# Editing an antibody Fv against the ribosomal silencing factor RsfS

RsfS is a bacterial protein that binds the large ribosomal subunit and keeps it from joining the small one.

Target sequence: MMQAQALLDLVKGTLLDSKGRDVHVLDVQKLTDITDFMVIVSGTSNVHIRSMTEKLVEAMHKQNLRPMGVEGTDPGDWVLIDCGDVVVHLMRPQTRDFYSLEKLWYSGKASDVLNV

Starting Fv: VH: QVQLVQSGAEVKKPGASVKVSCKASGYLFNFYIISWVRQAPGQGIEWMGWINPLIDDTNYAQKVQGRVTMTTDRSTSTAYMDLRSLRSDDTAVYYCARDDPSALGGGISLSAMGVWGQGTTVTVSS VL: DVVMTQSPLSLPVTLGQPASISCRSSQSLVYSQGNNLLNWFQQRPGQSPRRLIYKASNRDSGVPDRFSGSGSGTDFTLKISRVEAEDVGFYYCMQYLQLPYTFGGGTKVEIK

Structure prediction before any mutation:
């Protein structure tokens, strides 16, 4: 069993080695008990996003871990990977910029999320 | 296949409550917002509210505020809408629908309500 | 609340001919980067709604290319280039810029 911080380090390292851009880590432990960290990363193309996804799944398998789910949206400009204690969003920059501007925090829960 | 399957039709008297279920399958339930809407006979569509299973946050339309409770059961991937103090004008078909993932708890979606349940007819009559 | 107004309310069309449905919002639906947060839904008789178009002009997967959406700001149009018998039903626009999500009153498309 891998601790959440070790899993986060594996995910971050794999995404950076796969040329992921603008990796942001959000600590969501105060917001939910479903996962500990959310990682958001940009890919330069749908093919790049798929490549990063495959490499992350492979890196997990080498540690005898399996994602709980992988959902690539067709046409693949946004992929969600549930690694358990870490959830990864792989996004095209345009999709990601849209969501960054949509941090409308009408409850204040999102304002408690810290980059790590 | 992504599916939302709702509970069966209900007949209720004014003043009663109804609880409609929406069982999700084929996707990562905890990471997608579920909206609830209703459609009165021969009428348009009215949004009632939503629930974000990731953070257990809800937002209710003002017209039903105070009478509605939306919940989820993560273990069965099921969303519930409980409407209390029913009136005859609550007679409608109730739908659940799935939005985009809401990883950050935001209120705005890139593409709202992309997958719909089959609907649950609720009839309120004396 | 954002008020959504559809016209016409009833649209009889001849098979194979184009159809056009208008949707107007009481406020601009433009969000960041020029994105218009407006969806179009089709509801065939006896069925639940199905999303056809998101962000005003993006066709959903599996939606025939005879359907197209256009417009920005407050004025939006859904077009069916050549109406087929299976296109009969109600069509709704919906804004999702603000909560509550609000729908147009609907347009009934039928074959004359």
């Amino acid at each position: 069993m891998m601790q959440a911080q070790a899993l986060l380090d594996l995910v971050k390292g794999t995404l950076l080695d796969s040329k992921g851009r603008d990796v942001h880590v959000l600590d969501v432990q105060k917001l939910t008990d479903i996962t500990d960290f959310m990682v958001i990363v940009s890919g330069t193309s749908n093919v790049h996003i798929r490549s990063m996804t495959e490499k992350l799944v492979e890196a997990m398998h080498k540690q005898n871990l399996r994602p709980m789910g992988v959902e690539g949206t067709d046409p693949g400009d946004w992929v969600l990977i549930d690694c358990g204690d870490v959830v990864v969003h792989l996004m095209r920059p345009q999709t990601r910029d849209f969501y960054s501007l949509e941090k409308l925090w009408y409850s204040g829960k999102a304002s408690d999320v810290l980059n790590v | 296949q992504v599916q939302l399957v709702q509970s069966g039709a209900e007949v209720k008297k004014p003043g009663a409550s109804v609880k409609v279920s929406c069982k999700a399958s084929g996707y990562l339930f905890n990471f997608y917002i579920i909206s609830w809407v209703r459609q009165a006979p021969g009428q348009g569509i009215e949004w009632m509210g939503w629930i974000n299973p990731l953070i257990d946050d809800t937002n209710y339309a003002q017209k039903v505020q105070g009478r509605v409770t939306m919940t989820t059961d993560r273990s069965t991937s099921t969303a519930y809408m409980d409407l209390r103090s029913l009136r005859s004008d609550d007679t409608a078909v109730y739908y659940c629908a799935r939005d985009d993932p809401s990883a950050l708890g935001g209120g705005i979606s890139l593409s709202a309500m992309g997958v719909w349940g089959q609907g649950t007819t609720v009839t309120v009559s004396s | 609340d954002v008020v959504m107004t559809q016209s016409p309310l009833s649209l009889p069309v001849t098979l194979g001919q184009p159809a056009s449905i208008s949707c107007r919002s009481s406020q601009s639906l433009v969000y960041s980067q020029g994105n218009n947060l407006l969806n179009w839904f089709q509801q065939r008789p006896g069925q639940s709604p199905r999303r056809l178009i998101y962000k005003a002009s993006n066709r959903d997967s599996g939606v025939p290319d005879r359907f197209s959406g256009s417009g920005s700001g407050t004025d939006f149009t859904l077009k069916i280039s050549r109406v087929e018998a299976e296109d009969v039903g109600f069509y709704y626009c919906m804004q999702y810029l603000q909560l509550p999500y609000t729908f147009g009153g609907g347009t009934k498309v039928e074959i004359k």

The site spans a loop around T32 and I34, a sheet face bearing E71, W78, L80 and H89, and a helical stretch around F98 and Y99. Antibody residues carry H: (heavy) or L: (light), and target residues have no prefix. Numbering runs sequentially along each chain, without an antibody scheme.

Every structure here is predicted, and the binding outcomes are computed from those structures, not measured. Each mutant is built on and compared with the current lead, initially the starting Fv.

## L:Q33E

As for L:Q33E, the binder ends up with about the same predicted affinity. This CDR-L1 glutamine only grazes Q94 and D97, and the glutamate makes no lasting contact. The position probably contributes too little for the new charge to matter. The edit is not kept.

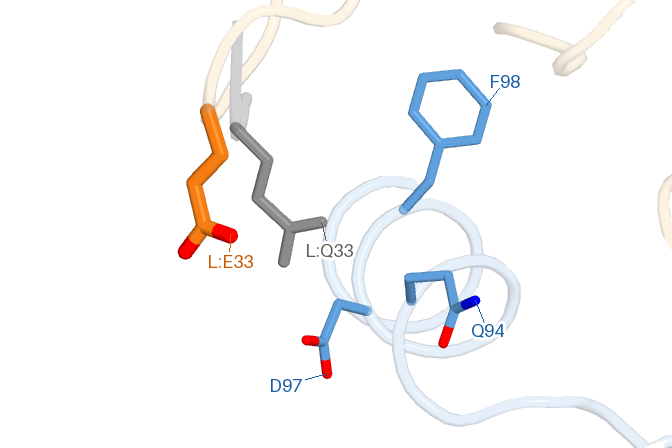
L:Q33E near Q94, D97 and F98, with the old side chain gray, the new one orange and target residues blue. Dashes in these pictures mark polar contacts in a single prediction; the text goes by what most predictions agree on, which may be fewer bonds.

## H:I108R

As a result of H:I108R, computed affinity stays about level. The CDR-H3 isoleucine rests against E102, whereas the arginine lies against F98. An opposite charge might seem a natural partner for E102, but no salt bridge appears, and one packing contact simply replaces another. The lead keeps its isoleucine.

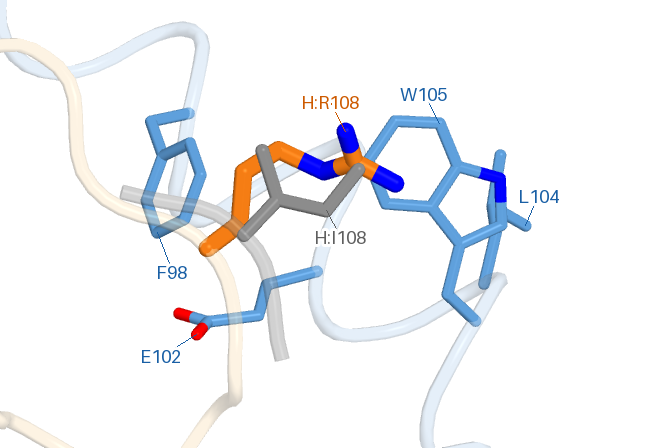
H:I108R with target residues F98, E102, L104 and W105.

## H:Y27N/H:L110V

Seemingly, the H:Y27N/H:L110V mutant's predicted affinity is about that of the current lead. In CDR-H3, H:L110 packs against W78, F98 and Y99 and makes a backbone hydrogen bond to Y99. The shorter valine retains only F98.

In CDR-H1, a tyrosine that brushes E71 becomes an asparagine that hydrogen-bonds to the M68 backbone. H:L28 loses its backbone bond to E71 but reaches V70, and H:R98 forms a salt bridge with E71. Gains and losses may cancel, and neither edit is carried forward.

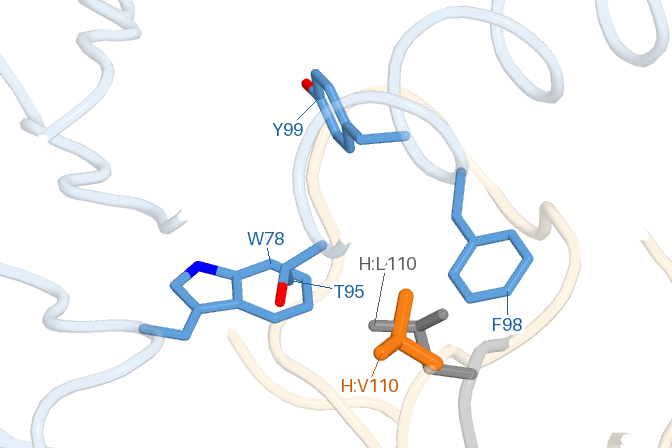
H:L110V beside W78, T95, F98 and Y99.

## H:A103L

As for H:A103L, the binder ends up binding better in the prediction. The CDR-H3 alanine touches only H89, while leucine reaches L26, M38, I40, H89, Y99 and L114. This suggests that alanine leaves a largely hydrophobic pocket underfilled, and that leucine buries more of its nonpolar surface. This mutant becomes the current lead.

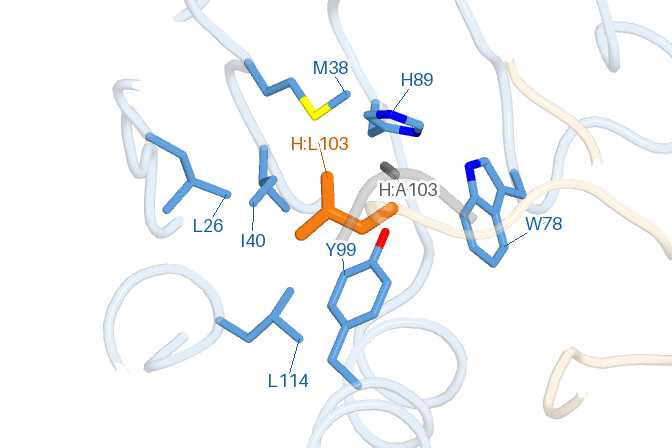
H:A103L among L26, M38, I40, W78, H89, Y99 and L114.

## H:Y32V/L:Y96F

As a result of H:Y32V/L:Y96F, predicted affinity drops sharply. In the lead, H:Y32 of CDR-H1 packs against E71 and hydrogen-bonds to it, while L:Y96 of CDR-L3 just skims W105. The mutant cannot be placed reliably on the target, so its contacts are unknown.

Valine has neither tyrosine's reach nor its hydroxyl, making the heavy-chain edit the likelier cause, though the pair cannot be separated. Both are dropped.

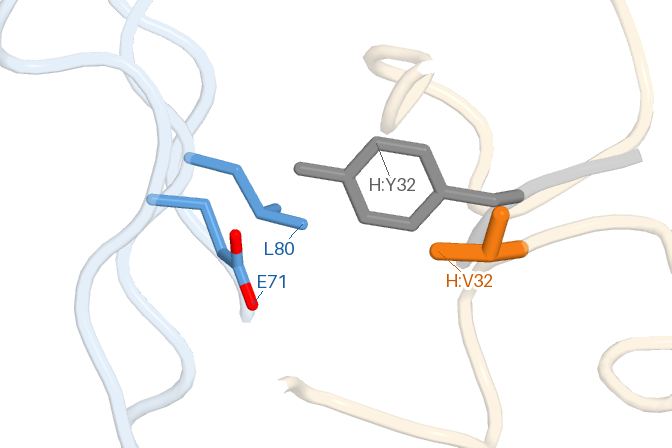
H:Y32V next to E71 and L80.

## H:G106N/L:N35Y

Seemingly, the H:G106N/L:N35Y mutant has higher modelled affinity than the current lead. L:N35 in CDR-L1 hardly reaches F98, but tyrosine packs against both F98 and Q94 and hydrogen-bonds to Q94. In CDR-H3, H:G106 gives up a backbone hydrogen bond to target Y106, and the asparagine only brushes Y99.

The pose also shifts. H:D100 and the H:L110 backbone now hydrogen-bond to Y99, and H:L103 reaches L101, while L:Y31 lets go of L101. A ring with a polar tip plausibly suits the F98 and Q94 patch, but either edit could drive the gain. Both enter the lead.

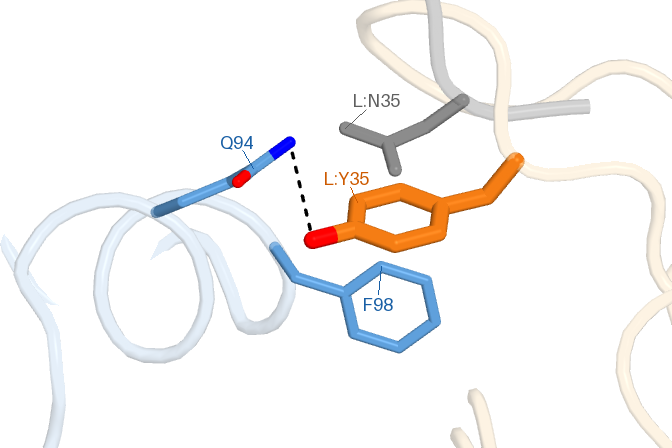
L:N35Y alongside Q94 and F98.

## H:I108F

As for H:I108F, the binder ends up with weaker predicted binding. In the current lead the isoleucine packs against F98, and phenylalanine does the same, while H:L104 adds a contact with M38. These contacts do not explain the loss. With arginine also bringing no gain earlier, a larger side chain seems to offer nothing here. Isoleucine stays.

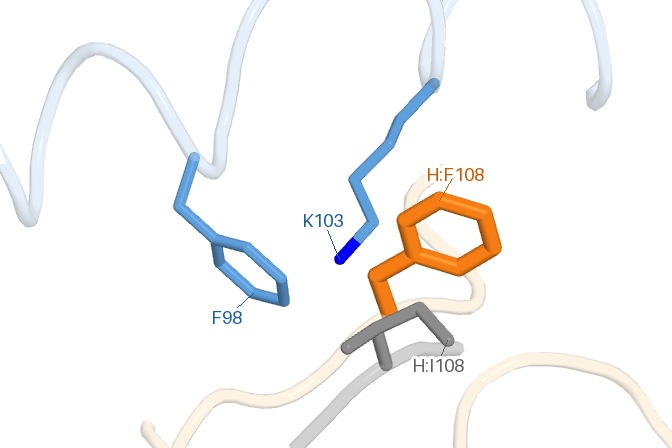
H:I108F near F98 and K103.

## H:F31I/H:Y32G

As a result of H:F31I/H:Y32G, computed affinity falls steeply. In the lead, H:F31 sits against I34, L80, D82 and V87, and H:Y32 holds E71. Without these two CDR-H1 rings, the prediction finds no dependable binding arrangement.

Isoleucine cannot reproduce a broad, flat ring, and glycine removes the side chain while loosening the backbone. Either change could be responsible, and neither is kept.

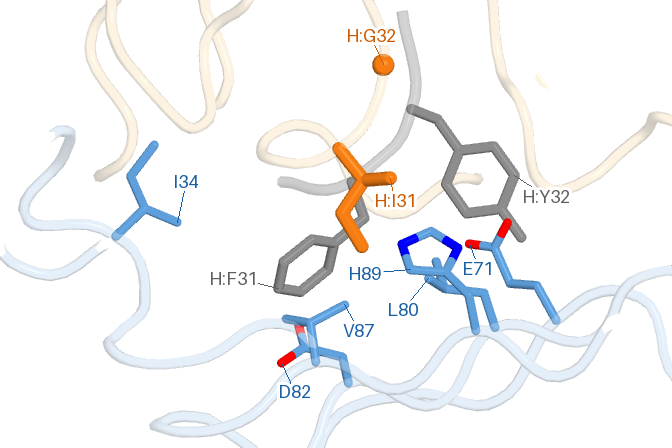
H:F31I/H:Y32G with I34, E71, L80, D82, V87 and H89.

## H:L110K

Seemingly, H:L110K leaves predicted affinity lower than the current lead's. Like leucine, lysine packs against F98 and Y99 and keeps the backbone hydrogen bond to Y99. Elsewhere, H:L103 loses L101 and H:L104 gains M38.

One possible cost is partly burying a charge with no salt bridge to compensate. That would fit the earlier tolerance of nonpolar valine, although valine came with a second edit. Leucine is retained.

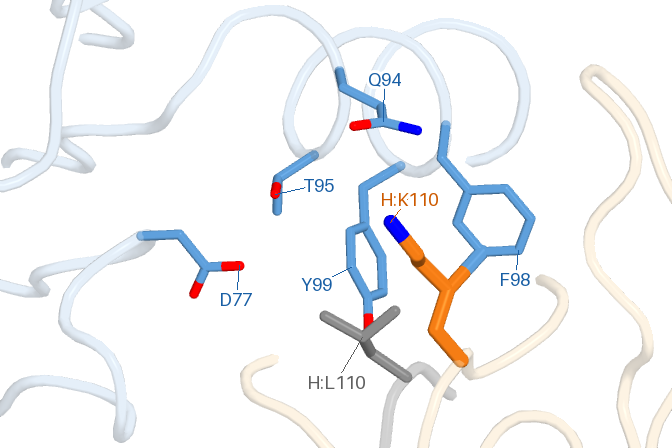
H:L110K amid D77, Q94, T95, F98 and Y99.

## L:Y31W/L:L37Y

As for L:Y31W/L:L37Y, the binder ends up binding worse in the model. Both CDR-L1 residues originally pack against F98, and L:Y31 also hydrogen-bonds to its backbone. The new L:Y37 stays on F98, but L:W31 moves to L101 and that bond is gone.

The pose shifts too. H:D100 loses its bond to Y99 and H:L103 leaves W78 and L101, while H:S102 and the H:L103 backbone bond to E102 and H:L54 reaches M38. The larger rings may crowd F98 and push the Fv into a poorer fit. The lead is unchanged.

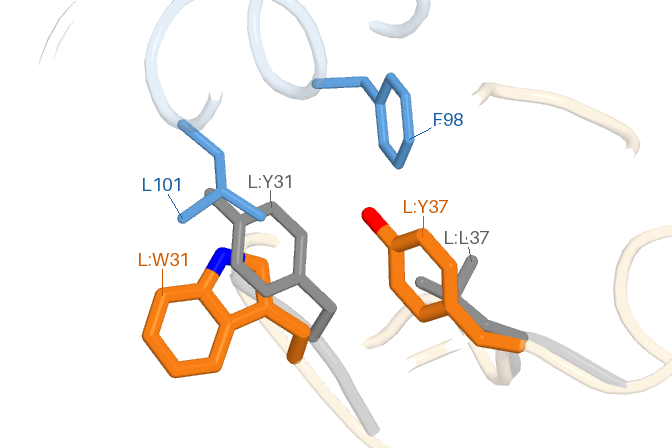
L:Y31W/L:L37Y by F98 and L101, with the old binder superimposed on the new pose.

## H:F31L

As a result of H:F31L, predicted affinity decreases greatly. Leucine still touches L80, D82 and V87 but loses phenylalanine's contact with I34. New contacts from H:Y32 to L80 and H:L104 to M38 do not make up for it.

This single edit isolates H:F31, and suggests that hydrophobicity alone is insufficient: the ring seems needed to bridge the target's loop and sheet. The earlier double mutant carrying isoleucine here fits that reading. Phenylalanine stays.

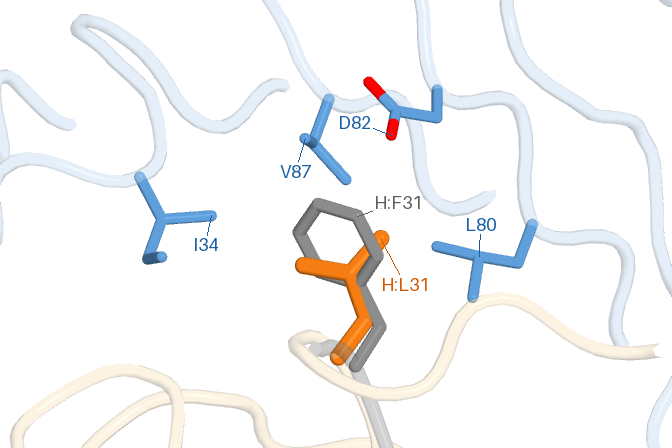
H:F31L against I34, L80, D82 and V87.

## H:L104M/H:N106R

Seemingly, the H:L104M/H:N106R mutant's computed affinity is below the current lead's. H:L104 packs against L31, whereas methionine only grazes target L104. The arginine loses even the asparagine's faint touch on Y99. H:L103 also loses L101, although L:Q33 now packs against D97 and bonds to its backbone.

Looser CDR-H3 packing may explain the decline, but it cannot be assigned to one edit. Both are discarded.

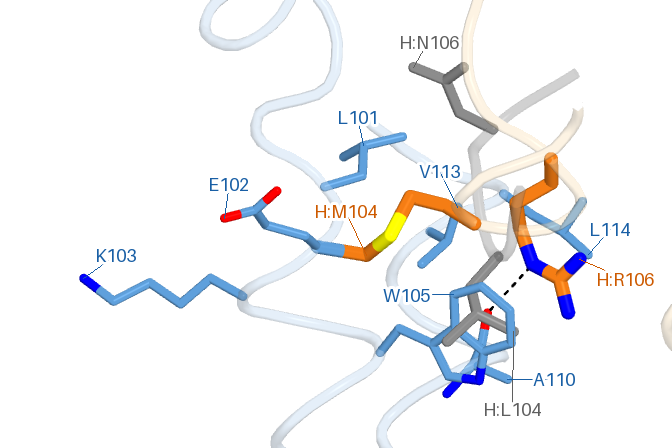
H:L104M/H:N106R with target residues L101, E102, K103, W105, A110, V113 and L114.

## H:G26S/H:L54F

As for H:G26S/H:L54F, the binder ends up with stronger predicted binding. In CDR-H2, H:L54 packs against T32 and I34 and makes a backbone hydrogen bond to T32. Phenylalanine preserves all of this and extends to T35 and M38. In CDR-H1, serine skims E71 just as glycine does.

Fuller coverage by the ring is the likelier explanation, though an effect of serine on loop shape cannot be excluded. Both edits join the lead.

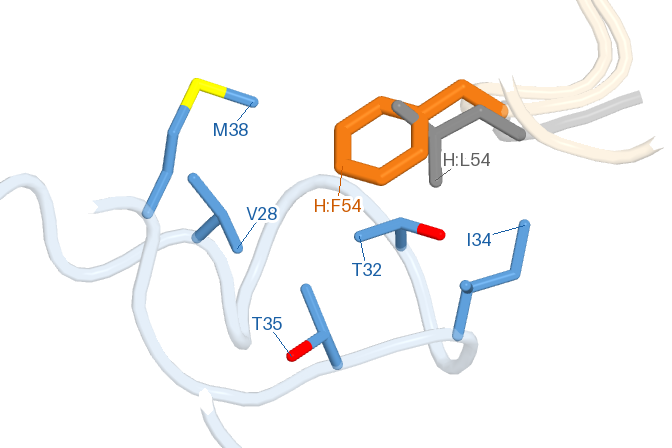
H:L54F beside V28, T32, I34, T35 and M38.

## H:F54P/H:L103E

As a result of H:F54P/H:L103E, modelled affinity plunges, and no trustworthy complex emerges. In the lead, H:F54 covers T32, I34, T35 and M38, while H:L103 now sits among W78, H89, M91, Y99 and target L104.

Proline removes the ring and constrains the backbone at a position that bonds to T32. Glutamate would put a charge in a largely nonpolar pocket. Either could be damaging, and neither is kept.

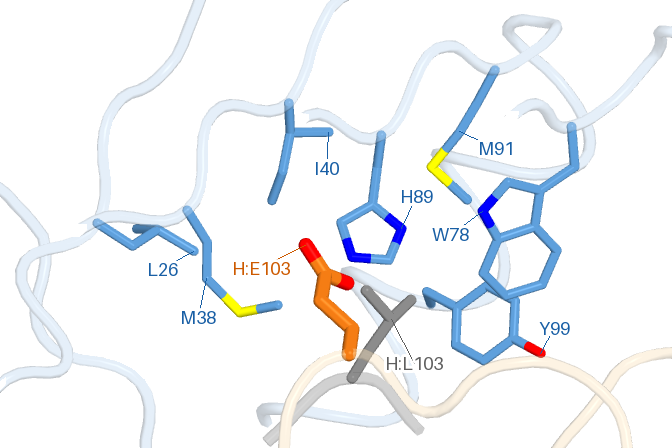
H:L103E among L26, M38, I40, W78, H89, M91 and Y99.

## The final design and what RsfS asks of a binder

The best design overall carries H:G26S/H:L54F/H:A103L/H:G106N/L:N35Y. It is predicted to bind far better than the starting Fv, with a confidently modelled interface.

Final Fv: VH: QVQLVQSGAEVKKPGASVKVSCKASSYLFNFYIISWVRQAPGQGIEWMGWINPFIDDTNYAQKVQGRVTMTTDRSTSTAYMDLRSLRSDDTAVYYCARDDPSLLGNGISLSAMGVWGQGTTVTVSS VL: DVVMTQSPLSLPVTLGQPASISCRSSQSLVYSQGYNLLNWFQQRPGQSPRRLIYKASNRDSGVPDRFSGSGSGTDFTLKISRVEAEDVGFYYCMQYLQLPYTFGGGTKVEIK

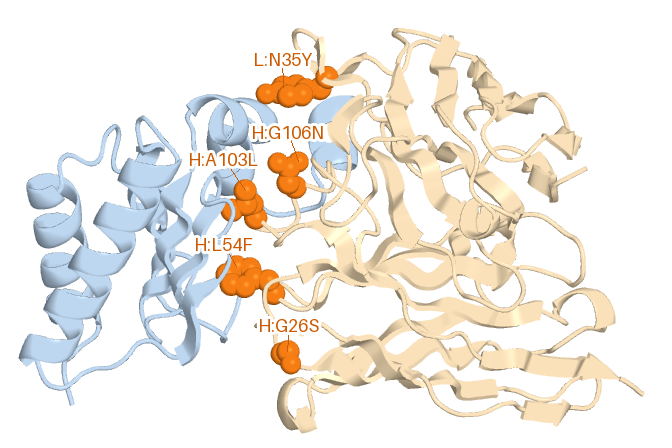
The whole final complex, with the target pale blue, the binder pale orange and side chains that differ from the start shown as orange spheres.

The predictions favor well-fitted nonpolar side chains on the sheet and adjacent loop. Single edits give the clearest support to phenylalanine at H:31, spanning I34, L80 and V87, and leucine at H:103, in the pocket by W78, H89 and Y99. Paired edits point to phenylalanine at H:54, reaching M38, and tyrosine at H:32, bonding to E71.

Around F98 and Y99, they favor a nonpolar residue at H:110 and, again from paired edits, tyrosines at L:31 and L:35 that both pack and hydrogen-bond. The final interface also retains H:L28 on the sheet, the H:R74 salt bridge to D33 and the H:D100 bond to Y99, none of which is tested directly.

The predictions argue against shrinking the CDR-H1 rings, enlarging L:31 and L:37 together, or placing phenylalanine at H:108 or lysine at H:110. Proline at H:54 combined with glutamate at H:103 is strongly disfavored. Added charge at L:33 or H:108 is tolerated but brings no predicted benefit.